# Refining a nanobody against a thioredoxin-like fold domain-containing protein

The target, a thioredoxin-like fold domain-containing protein: MGHNIEVFTAGCHLCKETMEIVQKAKCSECTVTEYNILEKCESEICLKKAKEYGIKTVPTIVIDRKIAIEGKPTTRQVKDALGL

The starting nanobody, numbered sequentially along its chain: EVQLLESGGGEVQPGGSLRLSCAASGFTLDDDLVHWYRQAPGKQREWVSTILDGEFTFYAESVKGRFTISRDNAKNTLYLQMSSLRAEDTAVYYCARRKEPKSKKRVWGQGTLVTVKP

Predicted starting complex, target first:
């Protein structure tokens, strides 16, 4: 049973570190999608999801459609949020 | 003919406050994303904050809780209220937006310098 992990970013240094931590901590069946609100959001899906979830800062990690971690996480925080 | 002009920079002491302005012409601020960026000497330009339609604001983690982006529709002007300033906030601050719908090109202002004296 995998989790749907969505990471909202703006191409910042902390955002890159966050993506690395999430990729290392995720389960094998988890999916990870990065939504860069500044560069690759041409379809407006990033902004629509950001409004829906109430995203105010980046990086922010959303797991299964709920904000789980705001800011750069620790590996432990990510594993805890995934029930690992 | 989208044009952006920043102002309000200056020298402040650590812990001080400044309000930056970005006067817009050739478009209405509420029709697309408008951003603040900054560039410290010898560093790459970095994103600071973004506003969409006046209600949706986003901040870099490094400035969260210290900076507030806002706009005044009557003046067609974007603001960045900065407080609790630190030496690492020293930079030239720029506002920016897309040149045209779906364009990847951006229009930048000329910048306004903020110096936080140690």
């Amino acid at each position: 049973m995998g989790h749907n992990i969505e990471v909202f970013t703006a191409g910042c240094h902390l955002c890159k570190e966050t993506m690395e931590i999430v990729q290392k901590a995720k389960c094998s069946e988890c999916t990870v999608t990065e939504y860069n609100i500044l560069e690759k959001c041409e379809s407006e899906i990033c902004l629509k999801k950001a409004k829906e979830y109430g995203i105010k800062t980046v990086p922010t990690i959303v797991i299964d459609r709920k904000i789980a971690i705001e800011g750069k996480p620790t590996t432990r925080q990510v594993k805890d949020a995934l029930g690992l | 003919e989208v044009q952006l002009l920043e102002s309000g920079g200056g020298e402040v002491q650590p812990g001080g406050s400044l309000r930056l302005s970005c006067a817009a012409s050739g478009f209405t601020l509420d029709d697309d994303l408008v951003h603040w960026y900054r560039q410290a000497p010898g560093k790459q330009r970095e994103w600071v904050s973004t506003i969409l339609d006046g209600e949706f604001t986003f901040y870099a983690e490094s400035v969260k809780g210290r900076f507030t982006i806002s706009r005044d529709n009557a003046k067609n002007t974007l603001y960045l209220q900065m407080s609790s300033l630190r030496a690492e906030d020293t930079a030239v601050y720029y506002c920016a937006r897309r040149k045209e719908p779906k364009s990847k090109k951006r229009v930048w202002g000329q910048g306004t310098l903020v110096t936080v004296k140690p």

All structures and binding outcomes here come from computation, not measurement.

## Step 1

What does T57W, in the binder's CDR2, do?

The change is predicted to be neutral, so the starting design remains the current lead. That design has no reliably modelled binding position. In the variant, W57 only grazes target I55 and K56, suggesting that its large ring finds little to grip.

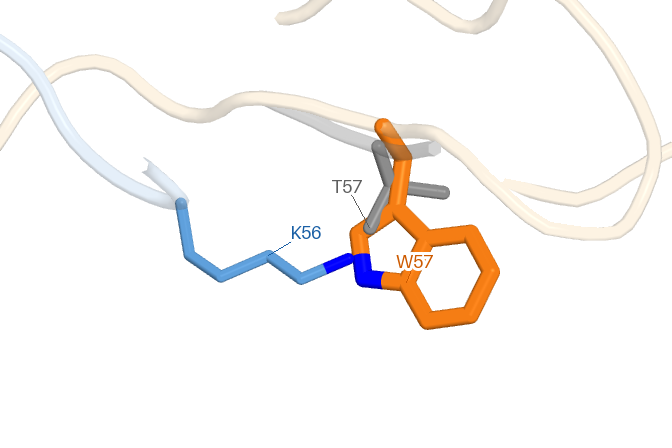
T57W beside target K56, with the old side chain in gray, the new one in orange and the target in blue. Each close-up shows one of several predicted models, with close polar atoms joined by dashes; the text goes by what most predictions agree on, which may be fewer bonds.

## Step 2

How does F56V+K104D compare?

Predicted affinity is about the same, and neither change is kept. Binder V56 rests against target K51, while D104, in CDR3, finds no lasting partner on the target.

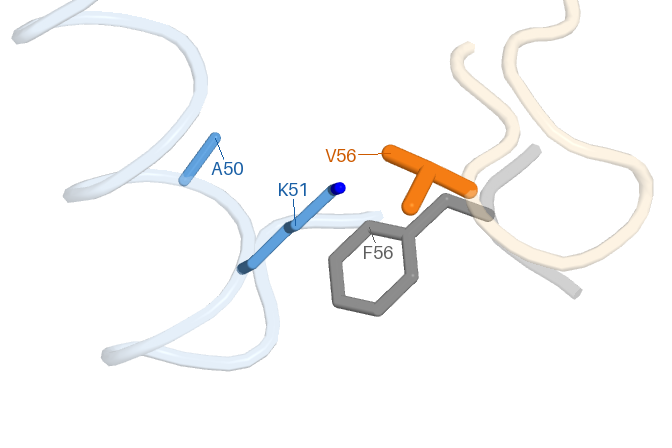
F56V with target A50 and K51.

## Step 3

Does P101D, in CDR3, make a difference?

It is predicted to be neutral and is set aside. The binder cannot be placed reliably with either the rigid proline or the charged aspartate, so there are no contacts to compare.

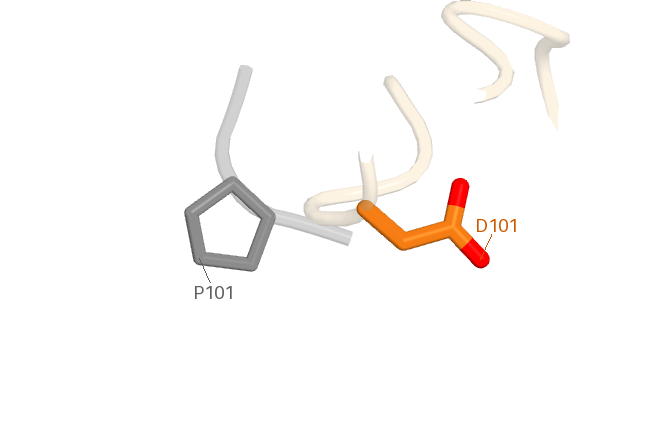
P101D, with the old binder laid onto the new pose and no target residue near enough to draw.

## Step 4

What happens with F56Y+Y59L, both in CDR2?

The pair is predicted to be beneficial and becomes the current lead. The binder now has a defined pose, in which Y56 lies against target K51 and K56 and hydrogen-bonds to the backbone of target A50 and I55. Binder L59 forms backbone-to-backbone hydrogen bonds with target K56 and V58. Tyrosine's added hydroxyl is a plausible anchor, although this step cannot separate the two changes.

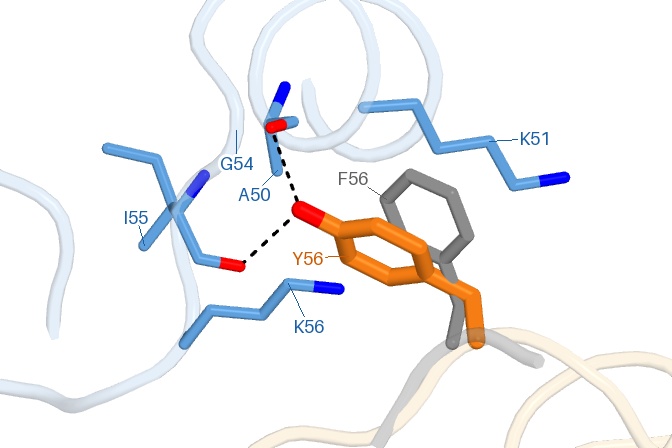
F56Y among target A50, K51, I55 and K56.

## Step 5

How does L52F+G54E fare in the same loop?

It is predicted to be tolerated, with no clear gain, and the current lead stays. Binder F52 meets the same helical target residues as leucine, L47 and K51, and binder E54 makes no persistent contact. Binder R106 gains a hydrogen bond to the backbone of target L38.

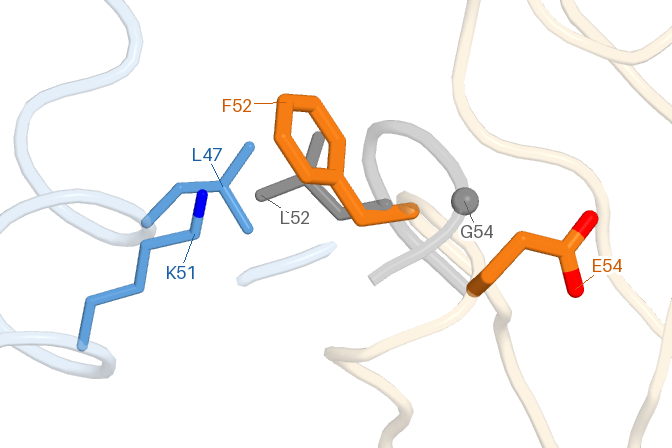
L52F+G54E near target L47 and K51.

## Step 6

What about L52F+F58V?

This combination outperforms the current lead in silico, and both changes carry forward. Binder F58 touches target I37, L47 and A50, whereas the smaller valine sits against target I37 and T57. Binder F52 still meets target L47 and K51. Elsewhere, binder L33 reaches target L47, and binder R106 bonds to the backbone of target L38. Removing one ring may leave room for the other near target L47.

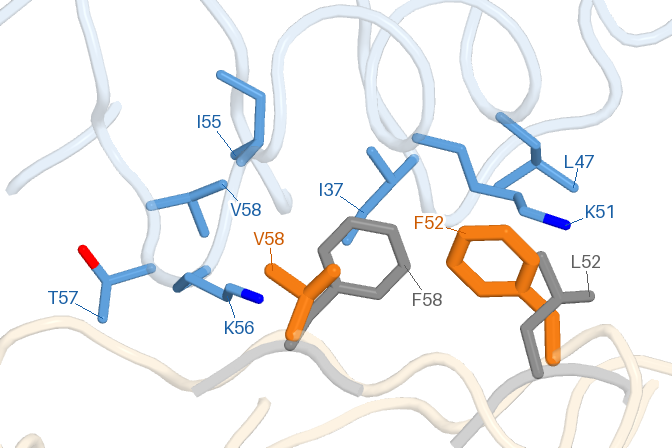
L52F+F58V with target I37, L47, K51 and T57.

## Step 7

What does the reversal F52L do by itself?

Predicted affinity is lower, so F52 stays. Leucine keeps the contact with target L47 but loses K51, although binder Y56 gains contact with target A50. The broader aromatic ring probably covers this helix better. Given step 5, its benefit may depend on binder V58, or G54E may offset it there.

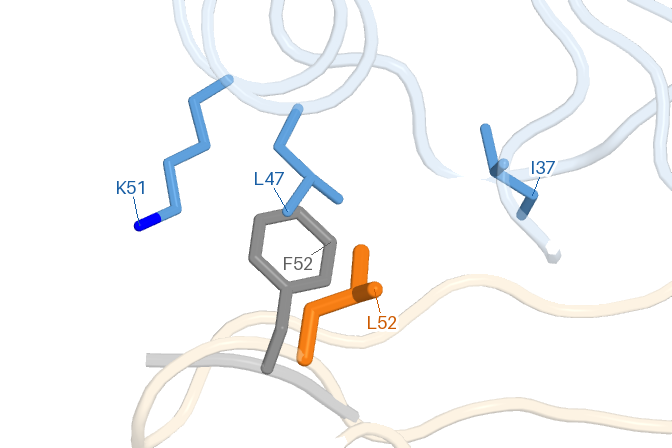
F52L beside target I37, L47 and K51.

## Step 8

How does Y56E play out next to a target lysine?

It is predicted to be deleterious and is dropped. Glutamate still touches target K51, but tyrosine's hydrogen bonds to the backbone of target A50 and I55 disappear. A carboxylate cannot donate hydrogen bonds as a hydroxyl can, and a negative charge near lysine apparently does not compensate.

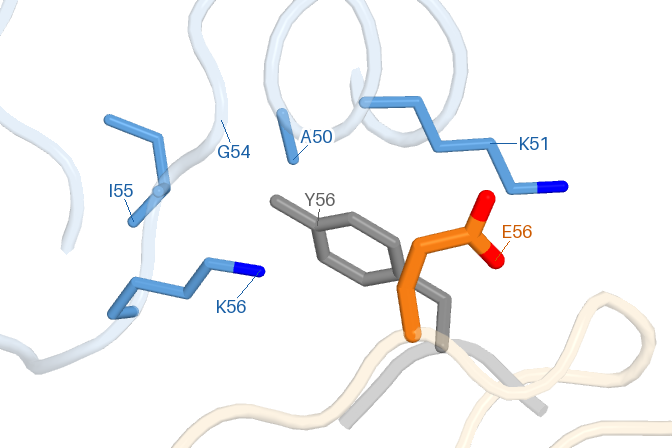
Y56E with target A50, K51, I55 and K56.

## Step 9

What follows from D53E, which lengthens an acidic side chain by one carbon?

The change is predicted to be advantageous and joins the current lead. Binder D53 forms a salt bridge with target K51, yet E53 hardly reaches that lysine, so the local contacts do not explain the gain.

Elsewhere, binder F52, Y56 and E61 pick up target I37, L47 and E70, respectively, while the L33 and R106 contacts from step 6 vanish. The benefit may come from a shift in how the whole binder sits.

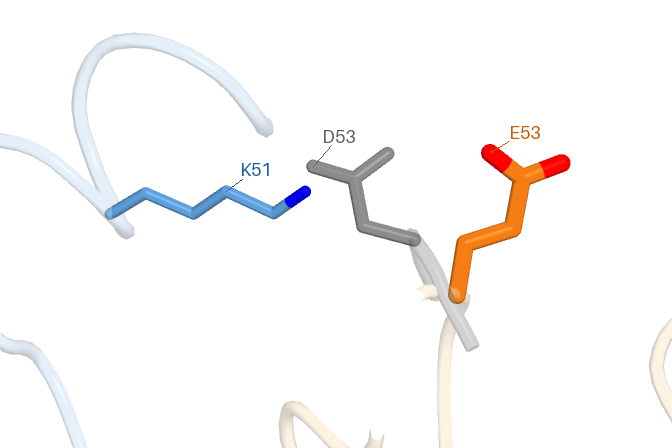
D53E next to target K51.

## Step 10

What is the effect of Y56F+V58W?

The pair is predicted to be severely damaging and is not kept. Without the hydroxyl, binder F56 loses both backbone hydrogen bonds, and it also leaves target L47. Binder W58 spreads across target I37, A50, I55 and K56 and bonds to the I55 backbone, but gives up target T57 and V58. Binder E61 loses target T57 and E70. Tryptophan's new contacts seem a poor exchange for these losses.

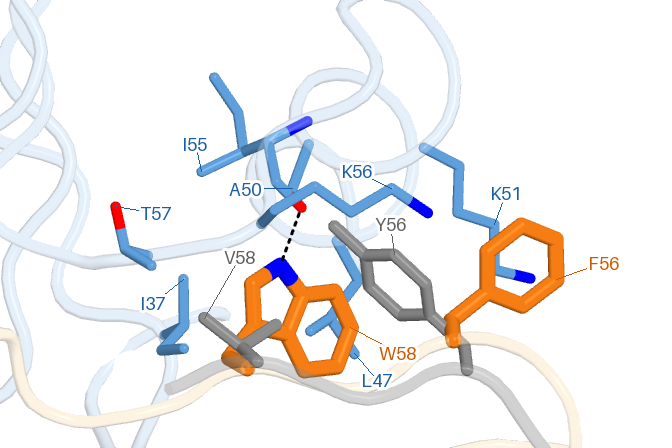
Y56F+V58W among target I37, L47, A50, K51 and I55.

## Step 11

Where does T50W+L59S leave the design?

It underperforms in silico, and the current lead stands. Binder T50 only skims target L38, whereas W50 presses against target I37 and L47. Binder F52 and Y56 lose their respective contacts with those residues, suggesting competition for one hydrophobic patch. Binder S59 preserves the backbone bonds to target K56 and V58, though losing leucine could still have a cost.

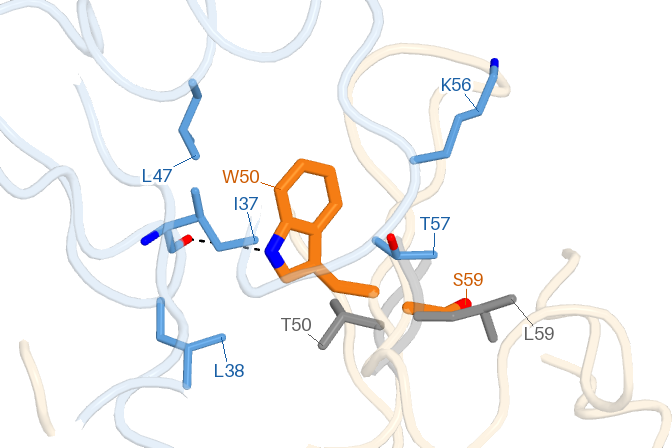
T50W+L59S with target I37, L38, L47 and K56.

## Step 12

How does the binder respond to Y56F+V58D?

Predicted affinity is far lower, and the pair is discarded. The variant has no dependable pose, so any explanation rests on the current lead's contacts. Phenylalanine removes the hydrogen-bonding hydroxyl, while aspartate puts a charge where valine meets hydrophobic target I37 and V58. Either could disrupt the interface.

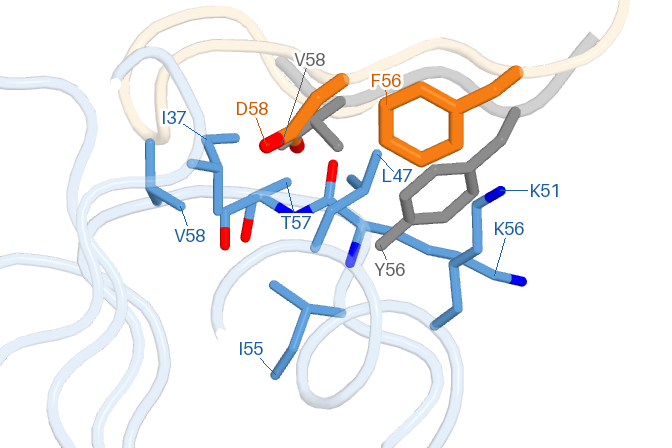
Y56F+V58D laid onto the earlier design's pose, with target I37, L47, K51, T57 and V58.

## Step 13

What if both positions take isoleucine, as Y56I+V58I?

This is predicted to be deleterious, leaving the current lead in place. Binder I58 resembles valine and keeps target I37 and T57, though not target V58. Binder I56 retains only target K51, losing L47 and the backbone hydrogen bonds. Position 56 looks the likelier cause, but neither change is isolated.

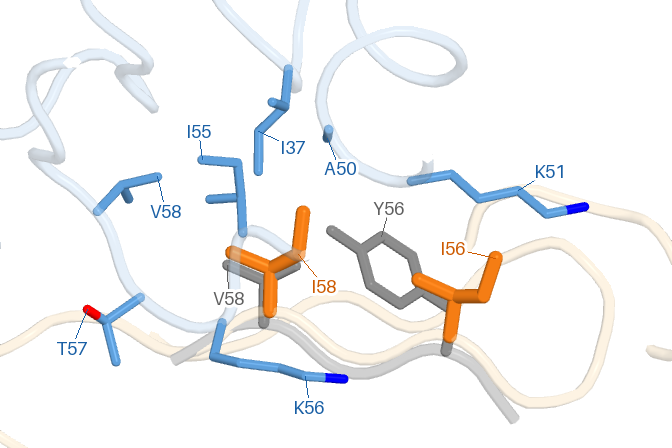
Y56I+V58I near target I37, A50, K51, I55 and T57.

## Step 14

How does another aliphatic pair, Y56V+V58L, perform?

It underperforms the current lead by a wide margin in silico and is dropped. Binder V56 touches only target K51 and has no hydroxyl to offer the backbone. Binder L58 keeps target I37 but trades target T57 and V58 for I55 and K56. Leucine branches farther from the backbone than valine, which may fit this site less well.

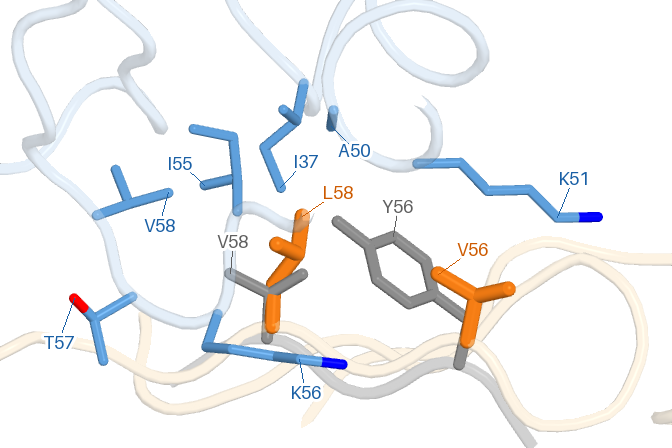
Y56V+V58L with target I37, K51, I55 and K56.

## Step 15

Does T57M, between those two binder positions, matter?

It is predicted to be damaging, so threonine stays. Both side chains only brush target I55 and K56, and binder T50 gains firmer contact with target L38. These contacts do not account for the result.

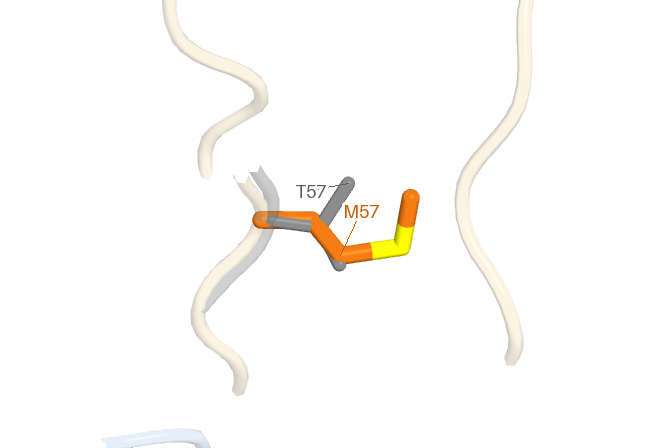
T57M, with no target residue close enough to draw.

## Step 16

What comes of T50M+V58T?

Predicted affinity is much lower, and neither change is adopted. Binder M50 reaches target I37, while binder F52, Y56 and E61 lose target I37, L47 and E70, respectively. Binder T58 keeps target I37 and T57 but loses target V58. Crowding from methionine, a polar hydroxyl in a hydrophobic spot, or both may be responsible.

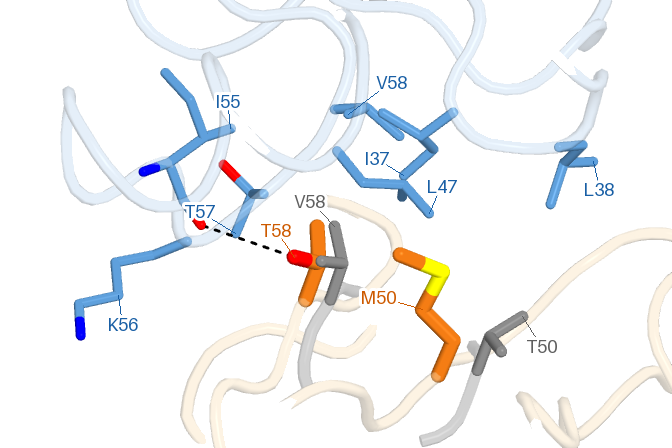
T50M+V58T among target I37, L38, L47, T57 and V58.

## What the predictions favor

The best design overall is the one from step 9, carrying L52F+D53E+F56Y+F58V+Y59L. It far outperforms the starting nanobody in silico, and its interface is predicted with moderate confidence.

Its sequence: EVQLLESGGGEVQPGGSLRLSCAASGFTLDDDLVHWYRQAPGKQREWVSTIFEGEYTVLAESVKGRFTISRDNAKNTLYLQMSSLRAEDTAVYYCARRKEPKSKKRVWGQGTLVTVKP

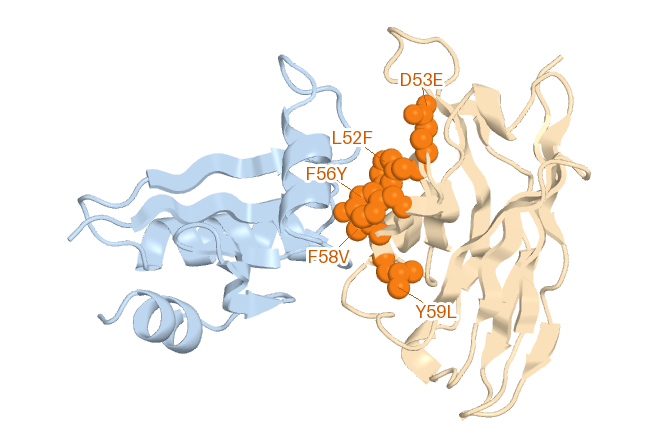
The whole final complex, with the target in pale blue, the binder in pale orange and the side chains that differ from the start as orange spheres.

The predictions favor a CDR2 that combines hydrophobic contact with hydrogen bonds to the target's backbone. At binder position 56 they favor tyrosine, which lies against target L47 and K51 and bonds to A50 and I55. At 52, phenylalanine covers target I37 and L47, and at 58 a compact, nonpolar valine fits against target I37, T57 and V58, although position 58 is never changed alone. Binder L59 pairs with target K56 and V58 through its backbone, leaving its side-chain needs less certain. At binder position 53, glutamate is preferred to aspartate despite the lost salt bridge.

Unchanged framework residues complete the modelled interface. Binder W47 offers an aromatic surface to target A10, L38 and V58. Binder E61 touches target T57, E70 and G71 and pairs with the backbone of target V58, while binder K64 forms a salt bridge with target E70.

The predictions argue against replacing the binder's Y56, returning F52 to leucine, or placing methionine at 57. With less certainty, because those changes come in pairs, they also favor keeping binder position 50 small and avoiding bulkier, polar or charged side chains at 58.